Substitutions in a nanobody against an ABM domain-containing protein

The surface this nanobody covers is mostly helical, with a neighbouring strand, and mixes charged, polar and hydrophobic side chains. It belongs to an ABM domain-containing protein from Propionibacteriales. All structures and binding outcomes here are computed, not measured.

Target sequence: MFIEVIQGHVTNPGALRASVERWVEYLAPRAEGWLGSTSGVAADGTAIALAMFDSEAAALATNKQADQAAWRRAAEVLFTGGVSVHNCSDVMTMLIGYPDEAGFVQVLQCRVANPDRWQALVAQSEAVLRRERPEILGTVIAVHDDDPARITEAVYFTSEFEARVGEQKALLSPEVSRVFHDMRTDLTYIDIHEPWLHRLPM

Starting nanobody: QVQLQESGGGLVQAGGSLRLSCAASGSISSRDVMGWYRQAPGKQRELVAVILGSRTRLADSVKGRFTISRDNAKNTVYLQMDSLRPEDTAVYYCNALLGYGLPNAYWGQGTQVTVSS

Predicted structure:
């Protein structure tokens, strides 16, 4: 699996949503190897998208299509201060429920000293998460190719309120949460209150 | 940084009422989640109530008797405790959780509630 993490700032979330929906309706059918996407705009205008492909080659082939380039140029006009793209060829997914039912997605970006160990710890936590955190529907972890210490993680929740209740309950049993927090630095949150989900689970 | 100050604890007879207050200072907003916990002697700390904006959740053991509310102008969270029982006797802690996970959790020092039979 290959993920493009696309992010920037917008002042018109509705216009960006309409642009993404046009891409899904008109351009996605010709994007061979496209597996789906998670996108949205946080309350502060931070826009983020995880575009998921079965391979880097599929993503490259899609990006070379003239209609894709035209769509991208039109979408970039909606952004203030430019658009960043992080290519991620090292991807882990964990499916606990149905991520396409998510009412809230929290994107975490941070540095981790050992991304392989981080992914292993998350995978080993599946049984605990299934039992303790029923509001978590799944997670995606993408290692940035340009800086392998950097990750983007998306966590799919049933709702924001259930996510916050779950976080409060987790304070009572801190063992797993402490290990994960101790491994991360430069942590940034992007809260997607109304996620735009296409072709999930990944 | 966030600082939390609880008040309103004390001794009360069974069937009585108390109102706990948690005043928050520093960088906290109505979008940050706040809650009340309690710890009885010899027991583990437990979640009592959570508030995020206007949405609330009460523990099953206190539903119908306790209410959590928030005054955004005063940056204060309240726990109204009615129909108090001896088993509600505990130290009550206010909590604020900014973002996700343990490093973003802030706690008050606690206030004692004692319910006599």
């Amino acid at each position: 699996m290959f993920i493009e993490v696309i992010q920037g700032h917008v002042t018109n979330p509705g216009a960006l949503r309409a642009s993404v929906e046009r891409w899904v309706e008109y351009l996605a059918p010709r994007a061979e190897g496209w597996l789906g996407s998670t996108s949205g705009v946080a309350a502060d205008g931070t826009a983020i998208a995880l575009a998921m492909f079965d391979s880097e080659a599929a993503a490259l082939a899609t990006n070379k299509q003239a209609d894709q380039a035209a769509w991208r140029r039109a979408a970039e006009v909606l952004f203030t201060g430019g658009v960043s793209v992080h290519n991620c060829s090292d991807v882990m997914t964990m499916l606990i429920g149905y991520p396409d039912e998510a009412g809230f997605v929290q994107v975490l970006q941070c540095r981790v000293a050992n991304p392989d160990r981080w992914q292993a710890l998350v995978a080993q936590s599946e049984a605990v998460l299934r039992r303790e955190r029923p509001e978590i529907l799944g997670t995606v972890i993408a290692v940035h190719d340009d800086d392998p210490a950097r990750i983007t993680e998306a966590v799919y929740f049933t709702s924001e309120f259930e996510a916050r209740v779950g976080e409060q309950k987790a304070l009572l049993s801190p063992e797993v949460s402490r290990v994960f927090h101790d491994m991360r630095t430069d942590l940034t949150y992007i809260d997607i209150h109304e996620p735009w989900l296409h072709r999930l689970p990944m | 940084q966030v600082q939390l100050q609880e008040s309103g604890g004390g001794l009360v007879q069974a069937g009585g009422s108390l109102r706990l207050s948690c005043a928050a200072s520093g960088s906290i907003s109505s979008r940050d989640v706040m809650g009340w916990y309690r710890q009885a002697p010899g027991k583990q700390r437990e979640l009592v109530a959570v508030i995020l904006g206007s949405r609330t959740r009460l523990a099953d053991s206190v539903k119908g008797r306790f209410t959590i509310s928030r005054d955004n102008a005063k940056n204060t969270v309240y726990l109204q405790m009615d129909s108090l029982r001896p088993e509600d006797t505990a130290v009550y802690y206010c909590n604020a959780l900014l973002g996700y996970g343990l490093p973003n959790a802030y706690w008050g020092q606690g206030t004692q509630v004692t319910v006599s039979s």

Residues are numbered sequentially along each chain, not by an antibody scheme. Every substitution is in the binder, and each step is built on and compared with the best design so far.

The first step is L52T+L97H. The binder's Leu52, in CDR2, rests against the target's Glu160, Phe161 and Arg164, while Leu97, in CDR3, touches the target's Glu167. The predicted call is that binding is sharply down. No reliable bound arrangement emerges. Trading both leucines for polar residues may cost hydrophobic contact, but neither can be blamed individually. The starting design stays.

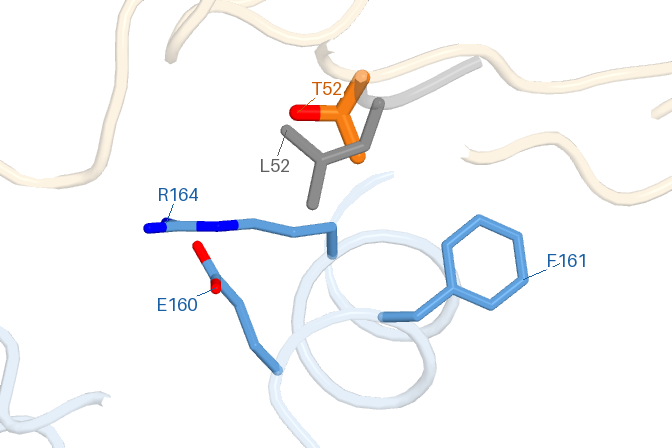
L52T is shown near the target's Glu160, Phe161 and Arg164, with the old side chain gray, the new one orange and target residues blue. Dashes in these pictures mark polar contacts in a single prediction; the text counts only contacts that most of the models share.

Next comes R57V. This CDR2 arginine lies against the target's Phe161 and Val165 and forms a salt bridge with its Glu162. In the model, R57V appears to compromise binding severely, leaving the complex without a dependable placement. Valine has neither arginine's reach nor its charge, and either loss could matter. Arg57 stays.

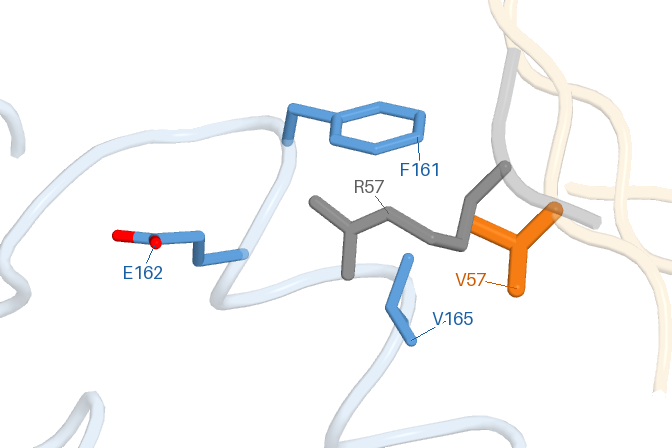
R57V is shown with the target's Phe161, Glu162 and Val165.

N95Y replaces a CDR3 asparagine that hydrogen-bonds to the target's Gln168. With it, predicted binding appears greatly diminished, and the binder finds no convincing position. A large ring probably cannot reproduce the small amide's hydrogen bond in the same space. The substitution is dropped.

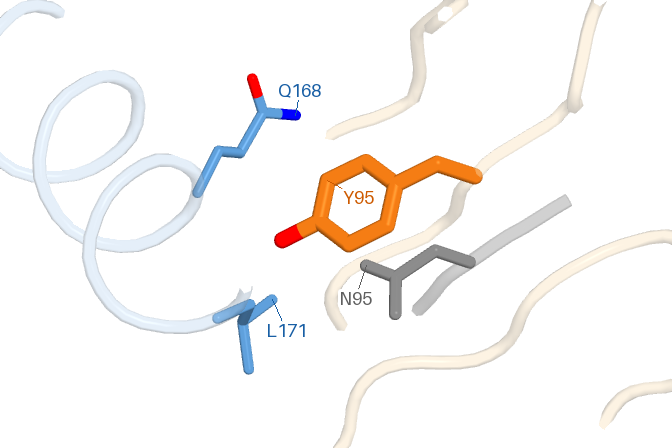
N95Y is shown with the target's Gln168 and Leu171.

Y100V+L102S alters CDR3. The binder's Tyr100 touches the target's Gln106, Phe157, Glu167 and Tyr189, and its backbone hydrogen-bonds to Tyr189. The binder's Leu102 touches the target's Leu171, Pro174 and Arg178. Against the best design so far, this variant roughly ties on predicted affinity. Val100 meets the target's Asp191, Ser102 has no lasting partner, and the binder's Pro103 moves from the target's His181 to Tyr189. The loop seems able to rearrange and compensate. Neither substitution is kept.

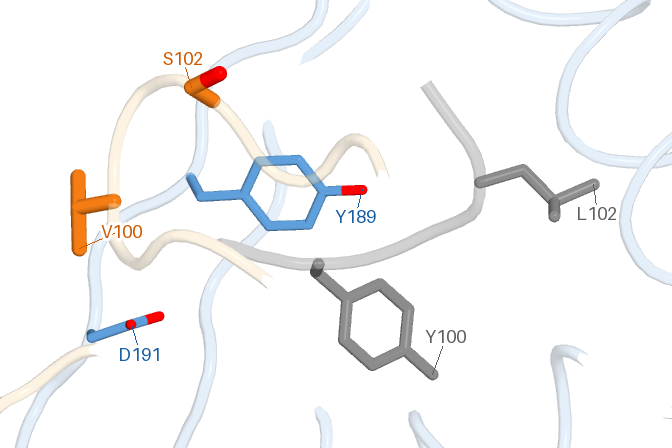
Y100V+L102S is shown near the target's Tyr189 and Asp191, with the old binder overlaid on the new pose.

A105W enlarges a CDR3 alanine that sits against the target's Leu171. For this binder, it is predicted to hinder binding badly, and no trustworthy complex results. A spot that suits a methyl group probably lacks room for an indole. Ala105 stays.

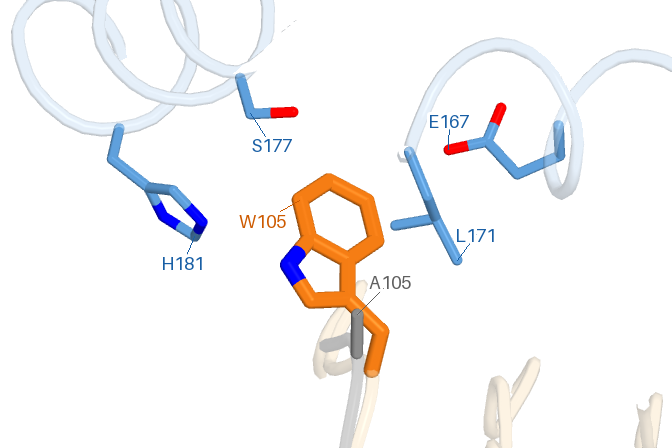
A105W is shown with the target's Glu167, Leu171, Ser177 and His181.

N95D returns to the asparagine bonded to the target's Gln168. This variant is modelled as a far weaker binder, again with no credible docking. Aspartate keeps the size but adds a charge and cannot donate a hydrogen bond. Together with the tyrosine result, this suggests that the neutral amide itself matters, and Asn95 stays.

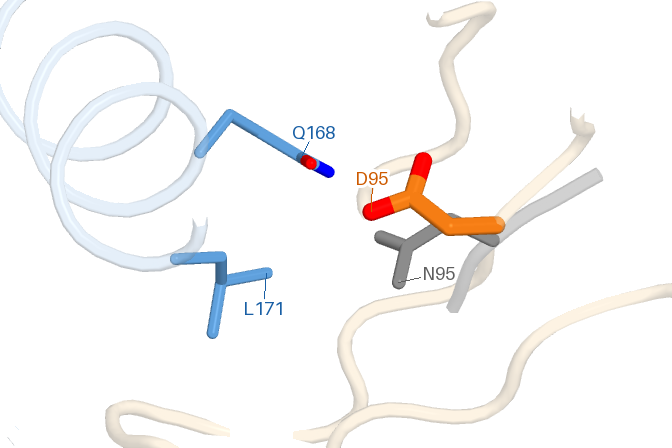
N95D is shown with the target's Gln168 and Leu171.

Y100S removes the ring lying against the target's Gln106, Phe157, Glu167 and Tyr189. Here the computed call is that binding is up. Ser100 hydrogen-bonds to the target's Gln106, Arg164 and Asp191 and still touches Tyr189. The binder's Arg31 also gains a hydrogen bond to the target's His193. A small polar residue plausibly fits this polar patch better than a bulky ring. Y100S is carried forward.

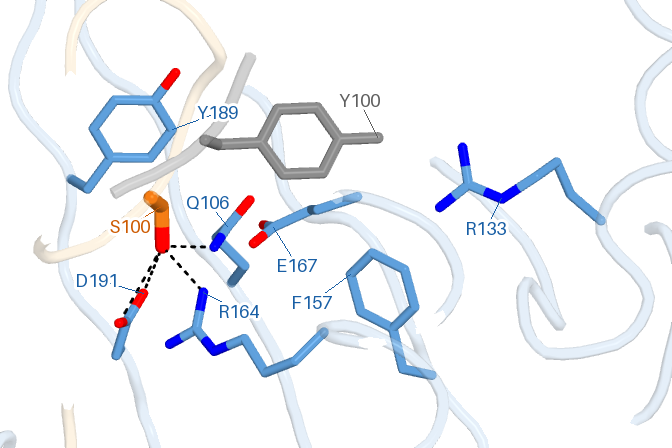
Y100S is shown among target residues including Gln106, Arg164, Tyr189 and Asp191.

In R31S+G101K, the binder's Arg31, in CDR1, starts out bonded to the target's His193, and Gly101, in CDR3, only grazes the target's Glu167 and Tyr189. By the prediction, the pair appears to compromise binding. Ser31 makes no persistent contact, Lys101 merely brushes Tyr189, and the binder's Ser100 loses its bond to the target's Arg164. Either substitution could be responsible, and both are dropped.

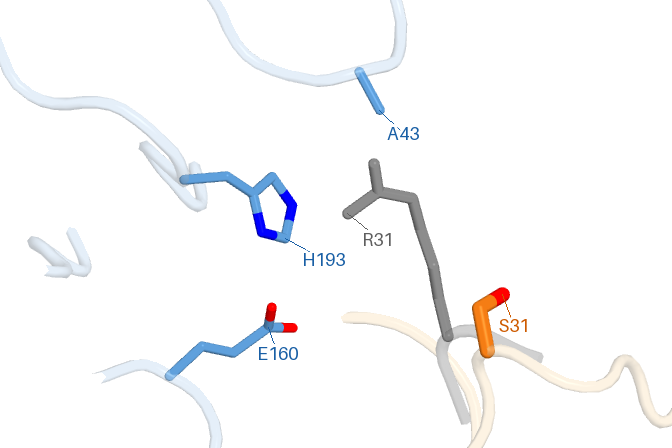
R31S is shown with the target's Ala43, Glu160 and His193.

G35A+S100T changes a CDR1 glycine that skims the target's Gln168 and the serine bonded to the target's Gln106, Arg164 and Asp191. With this pair, modelled binding appears essentially unaffected. Ala35 still skims Gln168, while Thr100 keeps the Tyr189 contact without those hydrogen bonds. Unless alanine is compensating, serine's benefit may owe more to size and polarity than to particular bonds. Neither substitution is kept.

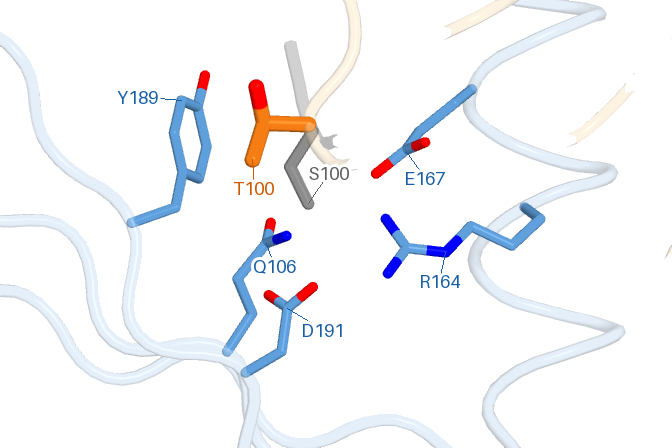
S100T is shown with the target's Gln106, Arg164, Glu167, Tyr189 and Asp191.

G101S alters the glycine that grazes the target's Glu167 and Tyr189. Against the best design so far, it loses on predicted affinity. Ser101 hydrogen-bonds to Tyr189, but the binder's Ser100 loses its hold on the target's Arg164 and Tyr189. The new bond may come at the price of a less favorable loop shape. Gly101 stays.

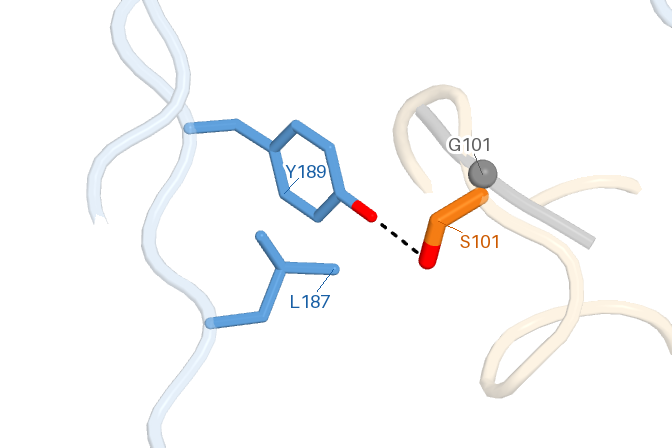
G101S is shown with the target's Leu187 and Tyr189.

L97F puts a ring in place of the leucine touching the target's Glu167. For this binder, it is expected to hinder binding. Phe97 touches both Glu167 and the target's Leu171, so the contacts do not explain the decline. Leu97 stays.

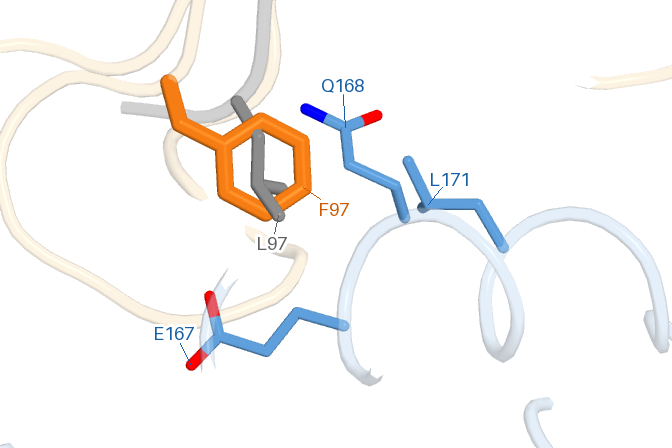
L97F is shown with the target's Glu167, Gln168 and Leu171.

L52F makes the same exchange at the leucine against the target's Glu160, Phe161 and Arg164. This variant is predicted to be a stronger binder. Phe52 keeps those partners, and the backbone of the binder's Val33 gains a hydrogen bond to the target's Gln168, although Ser100 loses its bond to the target's Gln106. The broader ring probably covers Phe161 and the nonpolar stems of its neighbours more fully. L52F is carried forward.

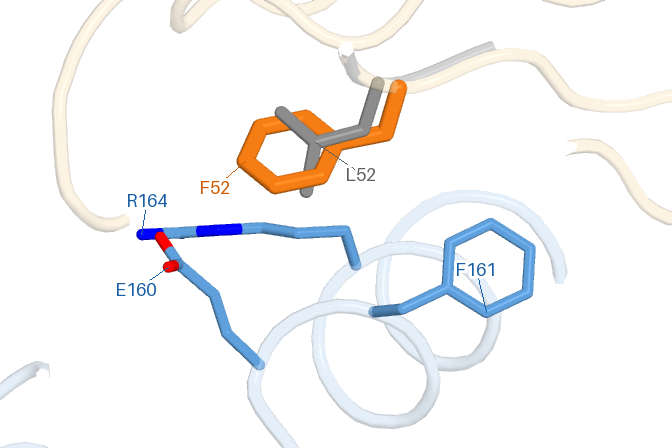
L52F is shown with the target's Glu160, Phe161 and Arg164.

F52V+T56V changes that ring and a CDR2 threonine in faint contact with the target's Phe161. The model's call is that binding is down. Val52 no longer reaches the target's Glu160, the Val33 backbone bond disappears, and Val56 stays peripheral. This fits a preference for bulk at binder position 52, though the pair does not isolate it. Both substitutions are dropped.

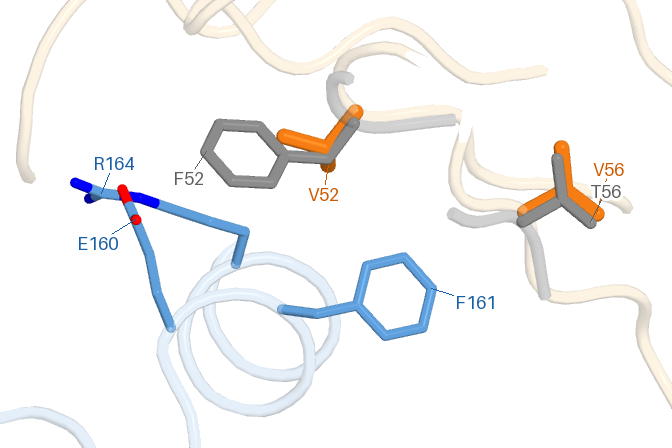
F52V+T56V is shown with the target's Glu160, Phe161 and Arg164.

V33S+L102R spans CDR1 and CDR3. The binder's Val33 lies against the target's Arg164 and Gln168, bonding to the latter through its backbone, and Leu102 now touches the target's Glu167. In the calculation, the pair appears to boost binding. Ser33 hydrogen-bonds to Gln168, while Arg102 only brushes the target's Tyr189. A hydroxyl may suit the glutamine, and arginine may suit the acidic surroundings, but the credit cannot be divided. Both are carried forward.

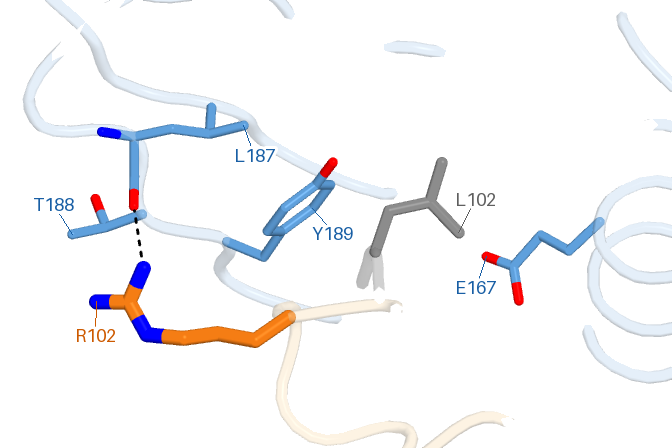
L102R is shown with the target's Glu167, Leu187, Thr188 and Tyr189.

S33Y replaces the serine bonded to the target's Gln168. With it, predicted binding appears greatly diminished. Tyr33 presses against the target's Arg164, Val165 and Gln168, the binder shifts, and its framework Tyr37 loses its hydrogen bonds to Gln168. Valine and serine both fit here, so the ring is probably too large. Ser33 stays.

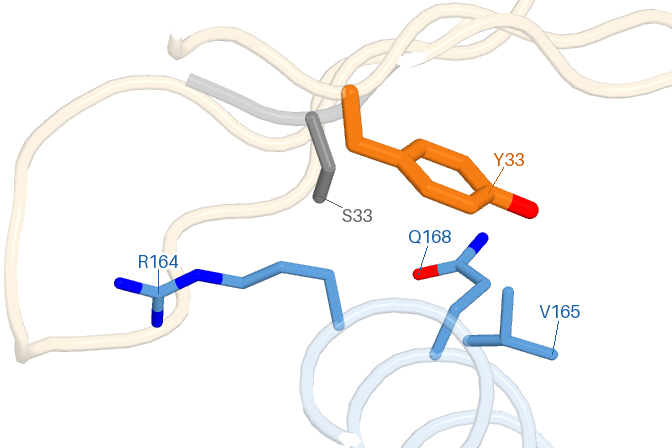
S33Y is shown with the target's Arg164, Val165 and Gln168.

R55L+G101N changes a CDR2 arginine resting on the target's Phe161 and the glycine that now grazes the target's Tyr189 and Asp191. Against the best design so far, it about ties on computed affinity. Leu55 keeps the Phe161 contact, and Asn101 has no regular partner. Glycine therefore seems dispensable in this version of the loop. Neither substitution is kept.

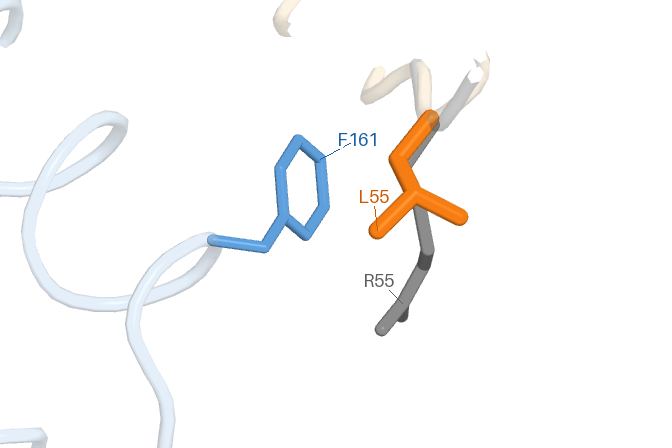
R55L, from the paired substitution, is shown with the target's Phe161.

R55L alone again replaces the arginine on the target's Phe161. For this binder, it is predicted to be roughly binding-neutral. Leucine makes the same contact, suggesting that a nonpolar surface is enough and the charge adds little. Arg55 stays.

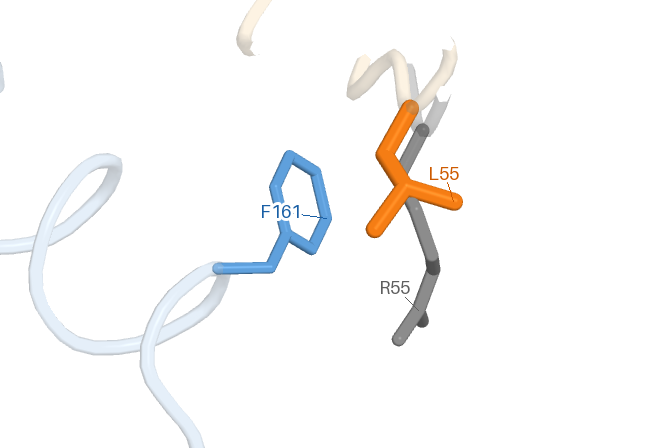
R55L on its own is shown with the target's Phe161.

The best design overall carries V33S+L52F+Y100S+L102R. It is predicted to bind far better than the starting design, with a confidently modelled interface.

Final nanobody: QVQLQESGGGLVQAGGSLRLSCAASGSISSRDSMGWYRQAPGKQRELVAVIFGSRTRLADSVKGRFTISRDNAKNTVYLQMDSLRPEDTAVYYCNALLGSGRPNAYWGQGTQVTVSS

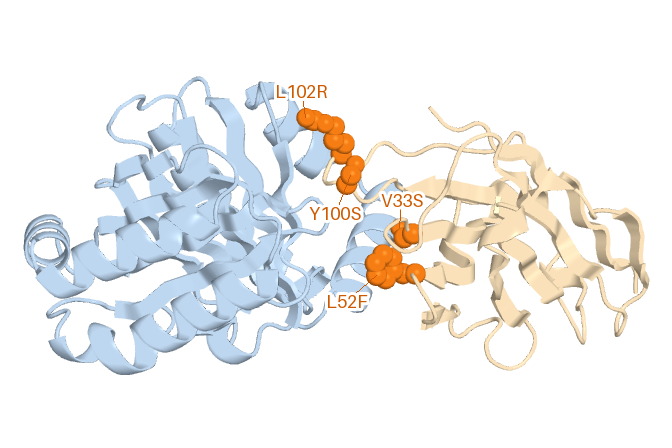
The whole final complex is shown with the target pale blue, the binder pale orange and the side chains that differ from the start as orange spheres.

The predictions favor a binder anchored on the target's helical surface from Glu160 to Leu172. The target's Gln168 is the polar hub, best met by hydrogen-bonding partners such as the binder's Ser33, Tyr37 and Asn95. Around the target's Phe161, they favor an aromatic ring at binder position 52 and a long, positive side chain at 57 that also reaches Glu162, while 55 accepts arginine or leucine. Beside the target's Leu171, they favor keeping the binder's Leu97 and Ala105. Toward the target's strand at Tyr189 and Asp191, a small polar residue suits binder position 100. The binder's Arg31 reaches the target's Glu160 and His193, and Arg102 is retained, though neither was tested alone.

The predictions argue against large rings at binder positions 33, 95, 97 and 105, a negative charge at 95, valine at 57 and probably small side chains at 52. They also call for caution at 101, where serine gains a hydrogen bond yet lowers predicted binding.